Designing a minibinder against a STAS/SEC14 domain-containing protein

A phenylalanine on a target helix, with side chains from two binder helices gathered around it, was the most distinctive residue of this site. The target was a STAS/SEC14 domain-containing protein from Hymenobacteraceae, and the binder was a 66-residue miniprotein. All structures and effects on binding described here were computed, not measured.

Target sequence: MTQEYKNIFGKAFLNVTVDRVNRWVHTDWFGYLTEDNVRTGALAYTEAVRNSGFTCVLNDTSRVVGGWDHSLSWVVNEWSPQAAVAGVEHFALITTPESFAEVTANNFYSSITAFEVQIFDSLGKAQQWLQQYSLRKRILNR

Starting binder sequence: MKNFSEQQKKQMKIMIEYFVEQGFDRKDLEEIVKDVIKNHPDMSAQELAEEAQKRIVEAAEERLKQ

Predicted complex (target, then binder):
Amino acid sequence: MTQEYKNIFGKAFLNVTVDRVNRWVHTDWFGYLTEDNVRTGALAYTEAVRNSGFTCVLNDTSRVVGGWDHSLSWVVNEWSPQAAVAGVEHFALITTPESFAEVTANNFYSSITAFEVQIFDSLGKAQQWLQQYSLRKRILNR
Amino acid sequence: MKNFSEQQKKQMKIMIEYFVEQGFDRKDLEEIVKDVIKNHPDMSAQELAEEAQKRIVEAAEERLKQ
């Protein structure tokens, strides 16, 4: 199941997919993200984490335009504890090398303590890392 | 004066193209970026991009309310 969120221009800024094969929530972000876009999107996919019972997030910001520094404090200090309570344990963050969004992502990585975060420049590497944790749970017949 | 790397220039161009795709006039966007750079000599490229995008979005939101 995929849920789409649209910005004030009528274009998708976030797709949230509950991936039941890989057992993670996949978040695919697009374009310039306002503070409201980040807040709305982050809270929405946190509920997807809670409802699925999954503990892994595949967070793709490779198509984000510009940075999201305006939201960094809120994401680290307000959102991340809520996300941890919702069940997030491992968070893969995909960025484009040398982009403005990568700068924000590196600052996020250095500040976050609520769950494990790793930064990747490729979807495949991010998926491989997450699968070490997400597919482990399939043995427990959930 | 602040000198931008080639990658920073590329990222600024990507930002402008994104807003052109949303329907904004390219010359208006370029003027906003020039004005932000001129008026904030101490900002990094990241900070300048953020300020420019903020001003562009504020202008867009103002128009949608009208």
């Amino acid at each position: 199941m995929t849920q789409e969120y649209k910005n004030i221009f009528g274009k998708a800024f976030l797709n949230v997919t509950v991936d039941r094969v890989n057992r993670w929530v996949h978040t695919d972000w697009f374009g310039y993200l306002t503070e409201d876009n980040v807040r709305t999107g982050a809270l929405a996919y946190t509920e997807a984490v809670r409802n699925s019972g999954f503990t892994c997030v595949l967070n793709d910001t490779s198509r984000v335009v510009g940075g999201w520094d305006h939201s960094l404090s809120w994401v680290v200090n307000e959102w991340s504890p809520q996300a941890a309570v919702a069940g997030v344990e491992h968070f893969a963050l995909i960025t484009t090398p040398e982009s403005f969004a990568e700068v924000t992502a590196n600052n996020f990585y250095s500040s976050i303590t609520a769950f494990e975060v790793q930064i990747f420049d490729s979807l495949g590497k991010a998926q491989q890392w997450l699968q070490q944790y997400s597919l482990r749970k399939r043995i427990l017949n959930r | 004066m602040k000198n931008f790397s080639e990658q920073q220039k590329k990222q600024m161009k990507i930002m402008i193209e994104y807003f052109v795709e949303q329907g904004f006039d390219r010359k208006d966007l370029e003027e906003i970026v020039k004005d932000v750079i001129k008026n904030h000599p101490d900002m990094s490229a990241q900070e300048l991009a953020e300020e420019a995008q903020k001003r562009i979005v504020e202008a867009a939101e103002e128009r949608l309310k009208q």

That phenylalanine was target Phe100. Target loops supplied a second hydrophobic patch, made of Ile8, Phe9, Tyr32 and Val65, and the binder met both regions with helices 1 and 3. Each step mutated the working design, meaning the best design up to that point, and was compared with it.

Step 1. With V57M introduced, the predicted affinity of the binder for the target rose sharply. Val57, on binder helix 3, had touched only target Tyr32, whereas methionine also reached Ile8, Phe9 and Thr34. Its longer, flexible side chain probably filled space between the target loops that valine could not span. Elsewhere, binder Gln22 gained a hydrogen bond to target Lys11, and binder Ala45 lost contact with target Phe100. The mutation was carried forward.

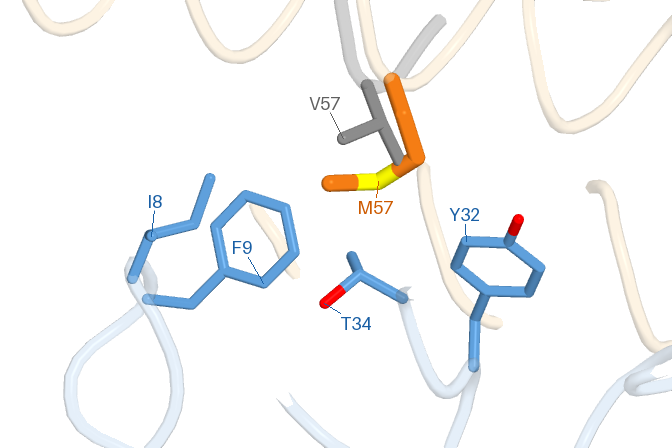
V57M with target Ile8, Phe9, Tyr32 and Thr34, showing the old side chain in gray, the new one in orange and target residues in blue. Throughout, dashed lines are the polar contacts of just the one model drawn; the text follows the consensus of the predictions, so the two can differ.

Step 2. A49S was evaluated next, and the resulting binder was predicted to be about as tight as the working design. Alanine and serine both lay against target Phe100 from helix 3. The added hydroxyl found no hydrogen-bond partner on the target, and Ala49 stayed.

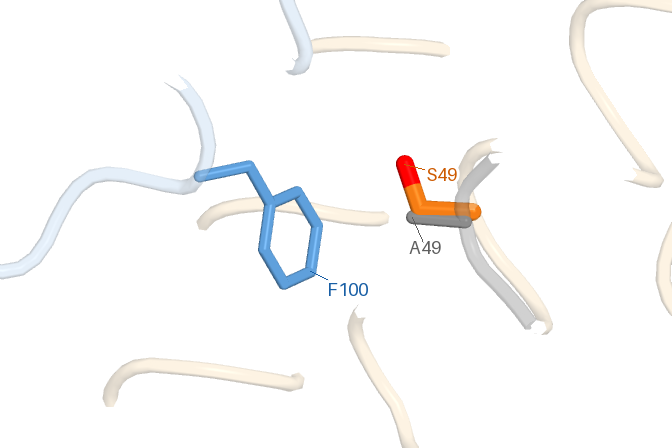
A49S beside target Phe100.

Step 3. The computed effect of Y18E+F24M+Q53L+L64V on binding was unfavorable. On binder helix 1, Tyr18 had covered target Gly31, Tyr32 and Val65, and glutamate exchanged those contacts for a salt bridge to target Lys11. Met24, in a binder loop, lost the contact that phenylalanine had made with target Phe9. On helix 3, Leu53 still met target Tyr32, while Val64 kept target Phe9 but lost Ile8. The salt bridge apparently did not repay the lost hydrophobic packing, although no single mutation could be blamed. None was kept.

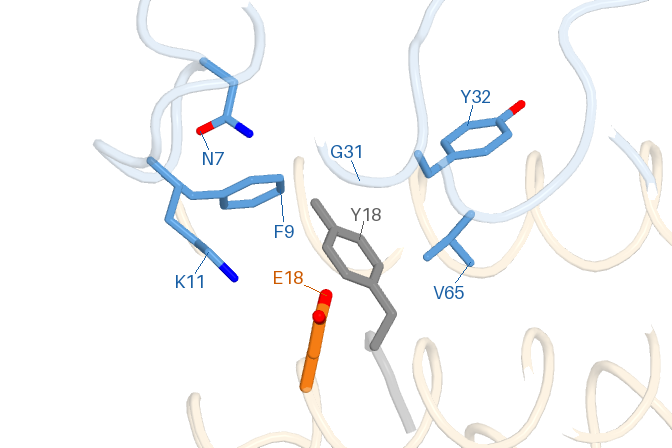
Y18E with target Lys11, Gly31, Tyr32 and Val65.

Step 4. Consider Q46F, which left the modelled affinity about level with that of the working design. Gln46, on binder helix 3, had hydrogen-bonded to target Asp69 and the backbone of Phe100. Phenylalanine gave up those bonds but stayed against target Asp69, Phe100 and Val103 and added Gly67, while binder Ala45 returned to Phe100. Extra packing may have offset the lost polar contacts. Gln46 was retained.

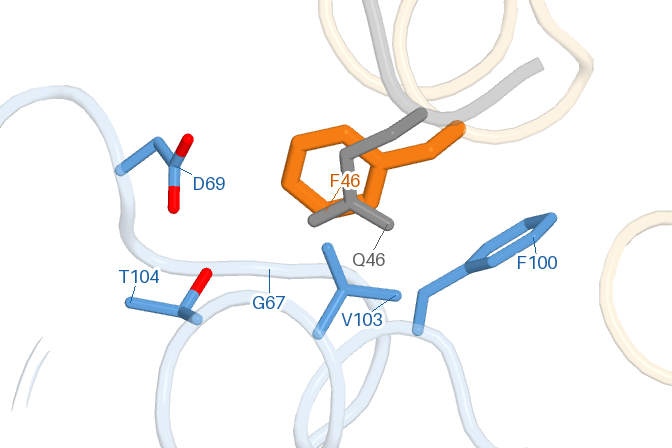
Q46F with target Gly67, Asp69, Phe100, Val103 and Thr104.

Step 5. With L64P introduced, the predicted affinity fell steeply. Leu64, near the end of binder helix 3, had rested on target Ile8 and Phe9, but proline made no lasting contact. The hydrogen bond from binder Gln22 to target Lys11 also disappeared. Proline lacks the backbone NH that a helix uses, so it may have frayed the helix end as well as removing a hydrophobic contact. Leu64 stayed.

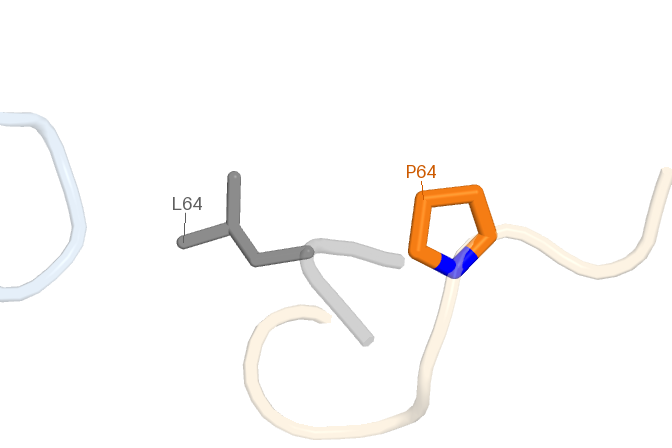
L64P, with the old binder laid onto the new pose and no target residue near enough to draw.

Step 6. The next variant, I14V+E21V+F24A+E50D, was predicted to be a much looser binder than the working design. It could not be placed reliably on the target, so only the old contacts were informative. Binder Ile14 had met target Val65, and Glu21, also on helix 1, had grazed target Lys11. Binder Phe24 had met target Phe9, and Glu50 on helix 3 had hydrogen-bonded to the backbone of target His70. Shortening several contacting side chains at once plausibly removed too much support. The set was discarded.

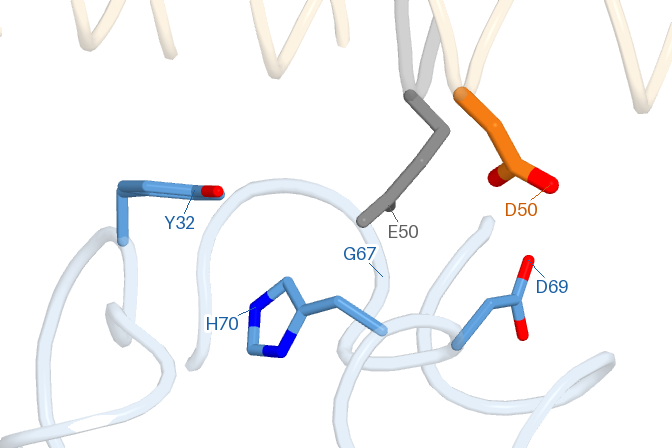
E50D, with the variant laid onto the earlier design's pose, near target Tyr32, Gly67, Asp69 and His70.

Step 7. The computed effect of Q7N on binding was negligible. Gln7, early in binder helix 1, had leaned on target Glu98, and the shorter asparagine hydrogen-bonded to that residue's backbone instead. One modest contact seemed to replace another, and the working design was unchanged.

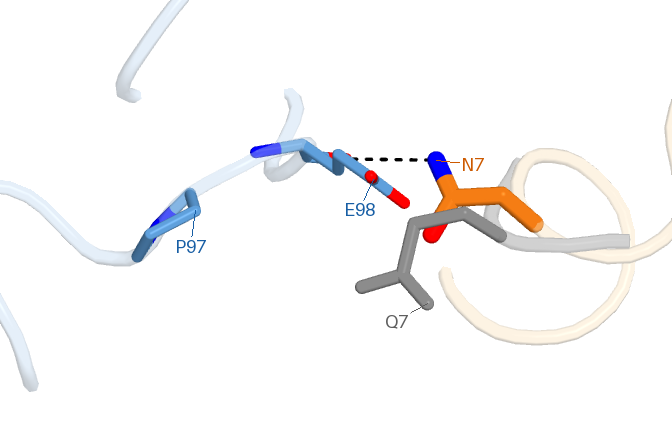
Q7N beside target Pro97 and Glu98.

Step 8. Consider M12G+F19R+Q22I+E50R, which greatly lowered the predicted affinity. No dependable binding arrangement emerged. On binder helix 1, Met12 had contacted target Phe100, Phe19 had lain against target Phe9 and Tyr32, and Gln22 had touched target Phe9 and bonded to Lys11. Glycine removes a side chain and tends to destabilize helices, while arginine at 19 would bring charge into a hydrophobic patch. Arginine at binder position 50 might have suited nearby target Asp69, but its own effect could not be separated. All four were dropped.

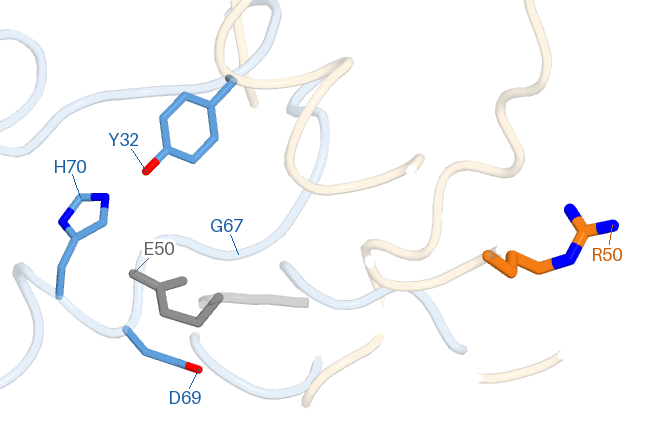
E50R, with the variant laid onto the earlier design's pose, near target Tyr32, Gly67, Asp69 and His70.

Step 9. With Q7Y+M12L introduced, the expected affinity fell a long way. Binder Gln7 and Met12 had touched target Glu98 and Phe100, respectively, but the variant's position was too uncertain to assign new contacts. Tyrosine may have been too bulky, or branched leucine a poor match for the target ring. The contacts did not settle which, and neither mutation was kept.

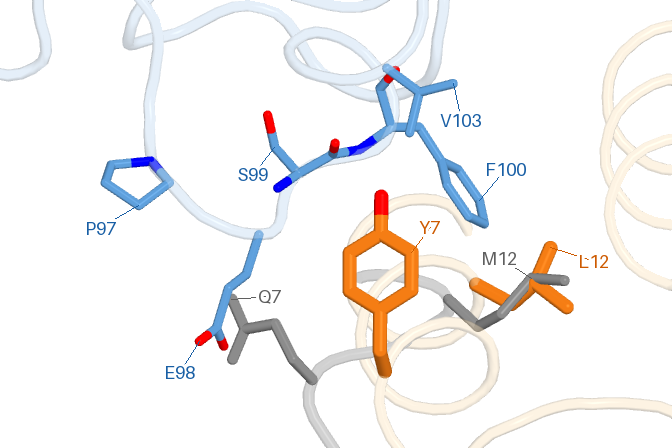
Q7Y+M12L with target Pro97, Glu98, Ser99, Phe100 and Val103.

Step 10. M15I+Y18W was evaluated, and the resulting binder was predicted to be tighter than the working design. On binder helix 1, Met15 had only brushed target Val65, whereas isoleucine settled against Val65, Gly66 and Phe100. Binder Trp18 kept tyrosine's contacts with target Gly31, Tyr32 and Val65, and its larger ring reached Phe9. Binder Gln8 also met target Phe100, and binder Gln53 bonded to the backbone of target Gly67. Fuller coverage of both hydrophobic patches was the likely reason, and the pair was carried forward together.

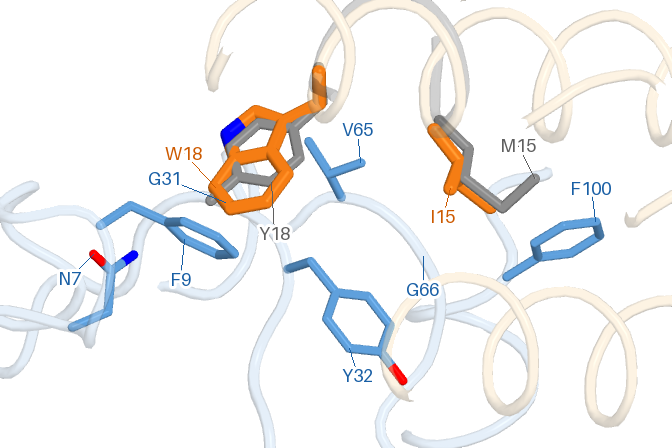
M15I+Y18W with target Phe9, Gly31, Tyr32, Val65, Gly66 and Phe100.

Step 11. The computed effect of M12F+I14K+F24L+S44T on binding was favorable. Binder Met12 by now only skimmed target Phe100, and phenylalanine made a fuller contact. Binder Lys14 and Leu24 kept just marginal contact with target Val65 and Phe9, respectively, and binder loop position 44 had no steady partner before or after. Binder Ala45 regained target Phe100 and binder Glu50 bonded to the backbone of target Trp68, while binder Gln8 left Phe100 and Leu64 left Phe9. Aromatic packing by Phe12 was a plausible cause, but it was never tested alone. All four mutations entered the working design.

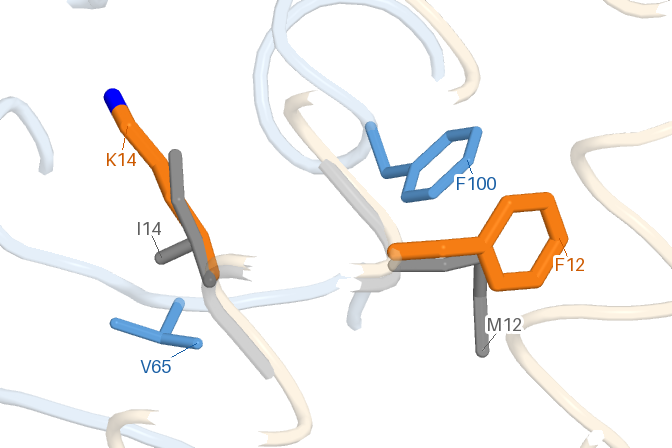
M12F+I14K with target Val65 and Phe100.

Step 12. Consider Q11K, which neither raised nor lowered the predicted affinity appreciably. Lysine on binder helix 1 still lay along target Ser99 and Phe100 but lost glutamine's hydrogen bond to the Phe100 backbone. Binder Gln7 gained a bond to target Glu98, while the Ala45 and Glu50 contacts gained in step 11 lapsed. Packing by a long side chain seemed sufficient here, and Gln11 stayed.

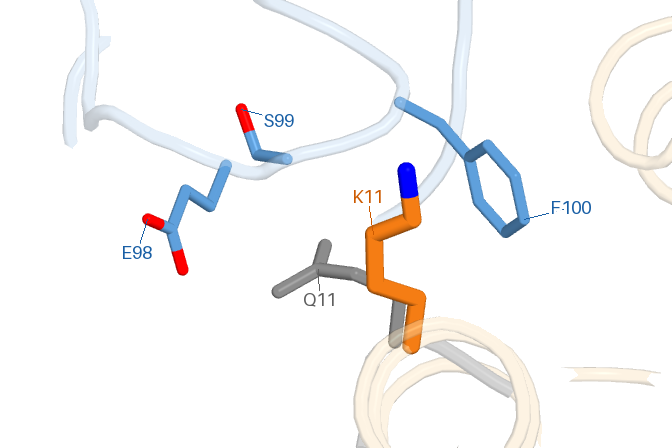
Q11K with target Glu98, Ser99 and Phe100.

Step 13. With W18Y+Q46E introduced, the modelled affinity fell. Binder Tyr18 gained a hydrogen bond to target Asn7 but no longer reached Phe9. Binder Glu46 stayed against target Phe100 and Val103 but lost glutamine's bonds to Asp69, Thr104 and the Phe100 backbone. Binder Gln22 and Glu50 lost hydrogen bonds too. The smaller ring, repulsion between Glu46 and target Asp69, or both could have been responsible. The pair was rejected.

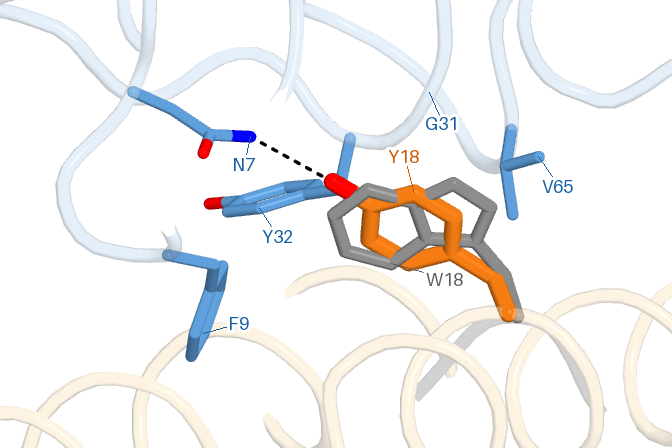
W18Y with target Asn7, Phe9, Gly31, Tyr32 and Val65.

Step 14. Q53S was evaluated, and the binder was expected to be about as tight as the working design. Serine on helix 3 still touched target Tyr32 but lost Gly66 and the bond to the Gly67 backbone. Binder Glu50 shifted from target Trp68 and Asp69 to His70. The contacts did not explain why these losses cost so little. Gln53 was retained.

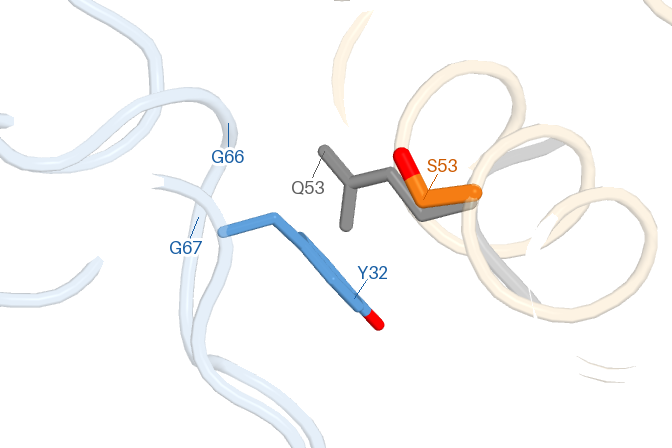
Q53S with target Tyr32, Gly66 and Gly67.

Step 15. The computed effect of E50M on binding was essentially nil. Binder Glu50 had bonded to the backbone of target Trp68 and Asp69 while sitting near the negative charge of Asp69. Methionine lay against target Gly67, Asp69 and His70 without those bonds, and binder Ala45 left target Phe100. Relief of charge repulsion may have balanced the losses. Glu50 stayed.

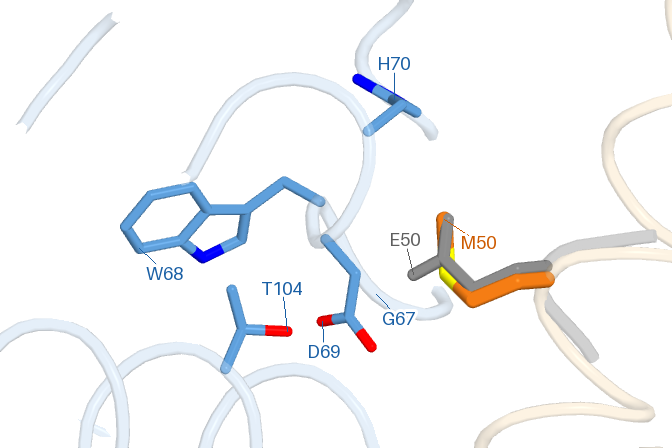
E50M with target Gly67, Trp68, Asp69 and His70.

Step 16. Consider Q7A, which left the predicted affinity about where it had been. Alanine still touched target Glu98, although binder Glu50 lost its bond to the target Trp68 backbone. Together with Q7N, this suggested that the glutamine side chain at binder position 7 contributed little. The mutation was not adopted.

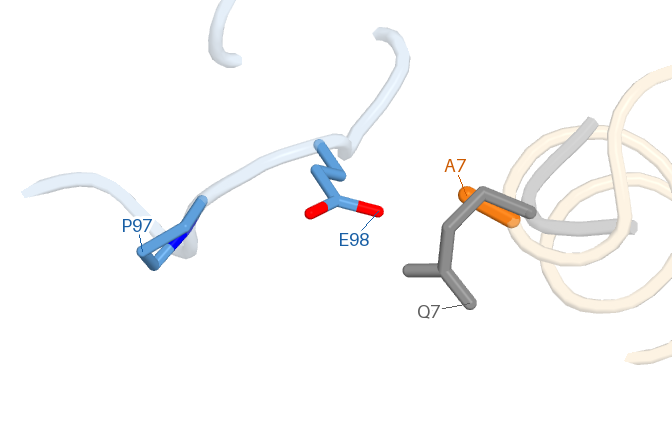
Q7A beside target Pro97 and Glu98.

Step 17. With Q11K+F12I+W18Y+M57V introduced, the predicted affinity dropped sharply, and the binder had no well-defined placement. Binder Gln11 and Phe12 had contacted target Phe100, while binder Trp18 and Met57 had each spanned target Phe9 and Tyr32. Q11K alone had been neutral, and M57V undid the large gain of step 1. Weakening both patches together was a likely explanation, and the set was discarded.

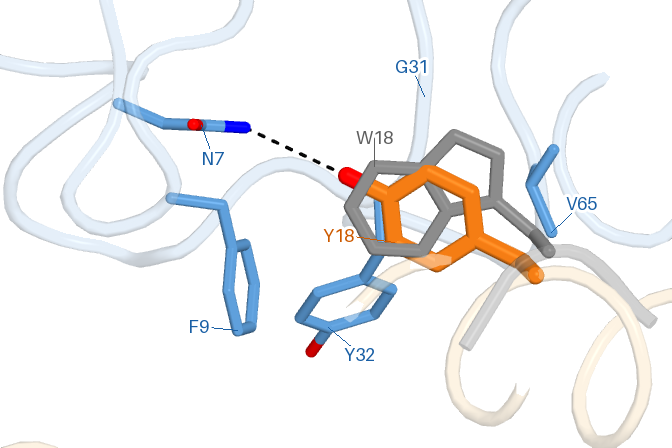
W18Y among target Asn7, Phe9, Gly31, Tyr32 and Val65.

Step 18. L64M was evaluated, and the binder was predicted to be about as tight as the working design. Binder Leu64 touched target Ile8, and methionine reached Phe9 as well. Either hydrophobic, helix-compatible residue appeared adequate at this end of helix 3, so Leu64 stayed.

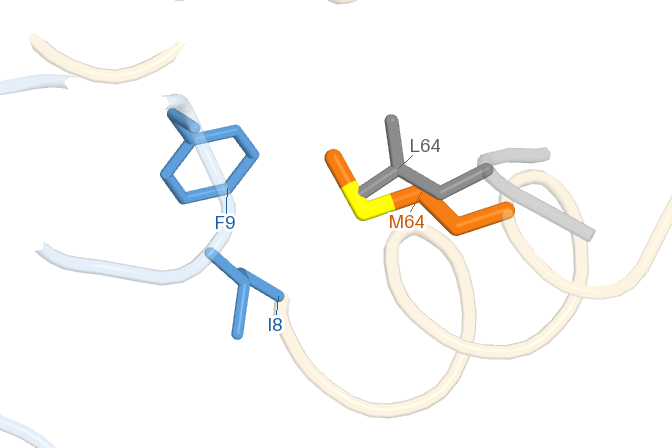
L64M beside target Ile8 and Phe9.

The best design overall was the one from step 11. It carried M12F+I14K+M15I+Y18W+F24L+S44T+V57M and was predicted to bind far better than the starting design, with a confidently modelled interface.

Final binder sequence: MKNFSEQQKKQFKKIIEWFVEQGLDRKDLEEIVKDVIKNHPDMTAQELAEEAQKRIMEAAEERLKQ

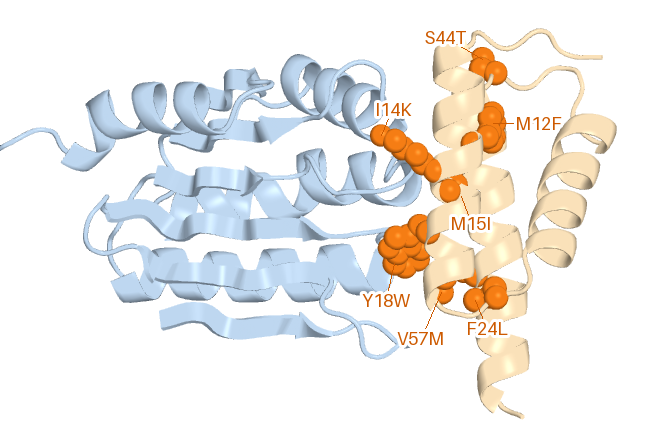
The whole final complex, with the target in pale blue, the binder in pale orange and side chains that differ from the start as orange spheres.

The predictions favored a binder that covered both hydrophobic patches of the target. Around target Phe9 and Tyr32, the clearest preference was for a long, flexible methionine at binder position 57, the only gain traced to a single mutation. Aromatic residues at binder 18 and 19 and leucine or methionine at 64 completed that side. Around target Phe100, the favored binder had aromatic Phe12 and branched Ile15, with a small residue at 49. Phe12, Ile15 and Trp18 all arrived in combinations, so their individual worth remained an inference.

The polar contacts were more forgiving, since binder positions 7, 11, 46, 50 and 53 each accepted a substitution with little predicted change. The predictions argued directly against proline at binder 64. Less certainly, because the evidence came from combined mutations, they argued against charge at 18 or 19, an acid at 46 beside target Asp69, glycine, leucine or isoleucine at 12, and shortening several interface side chains at once.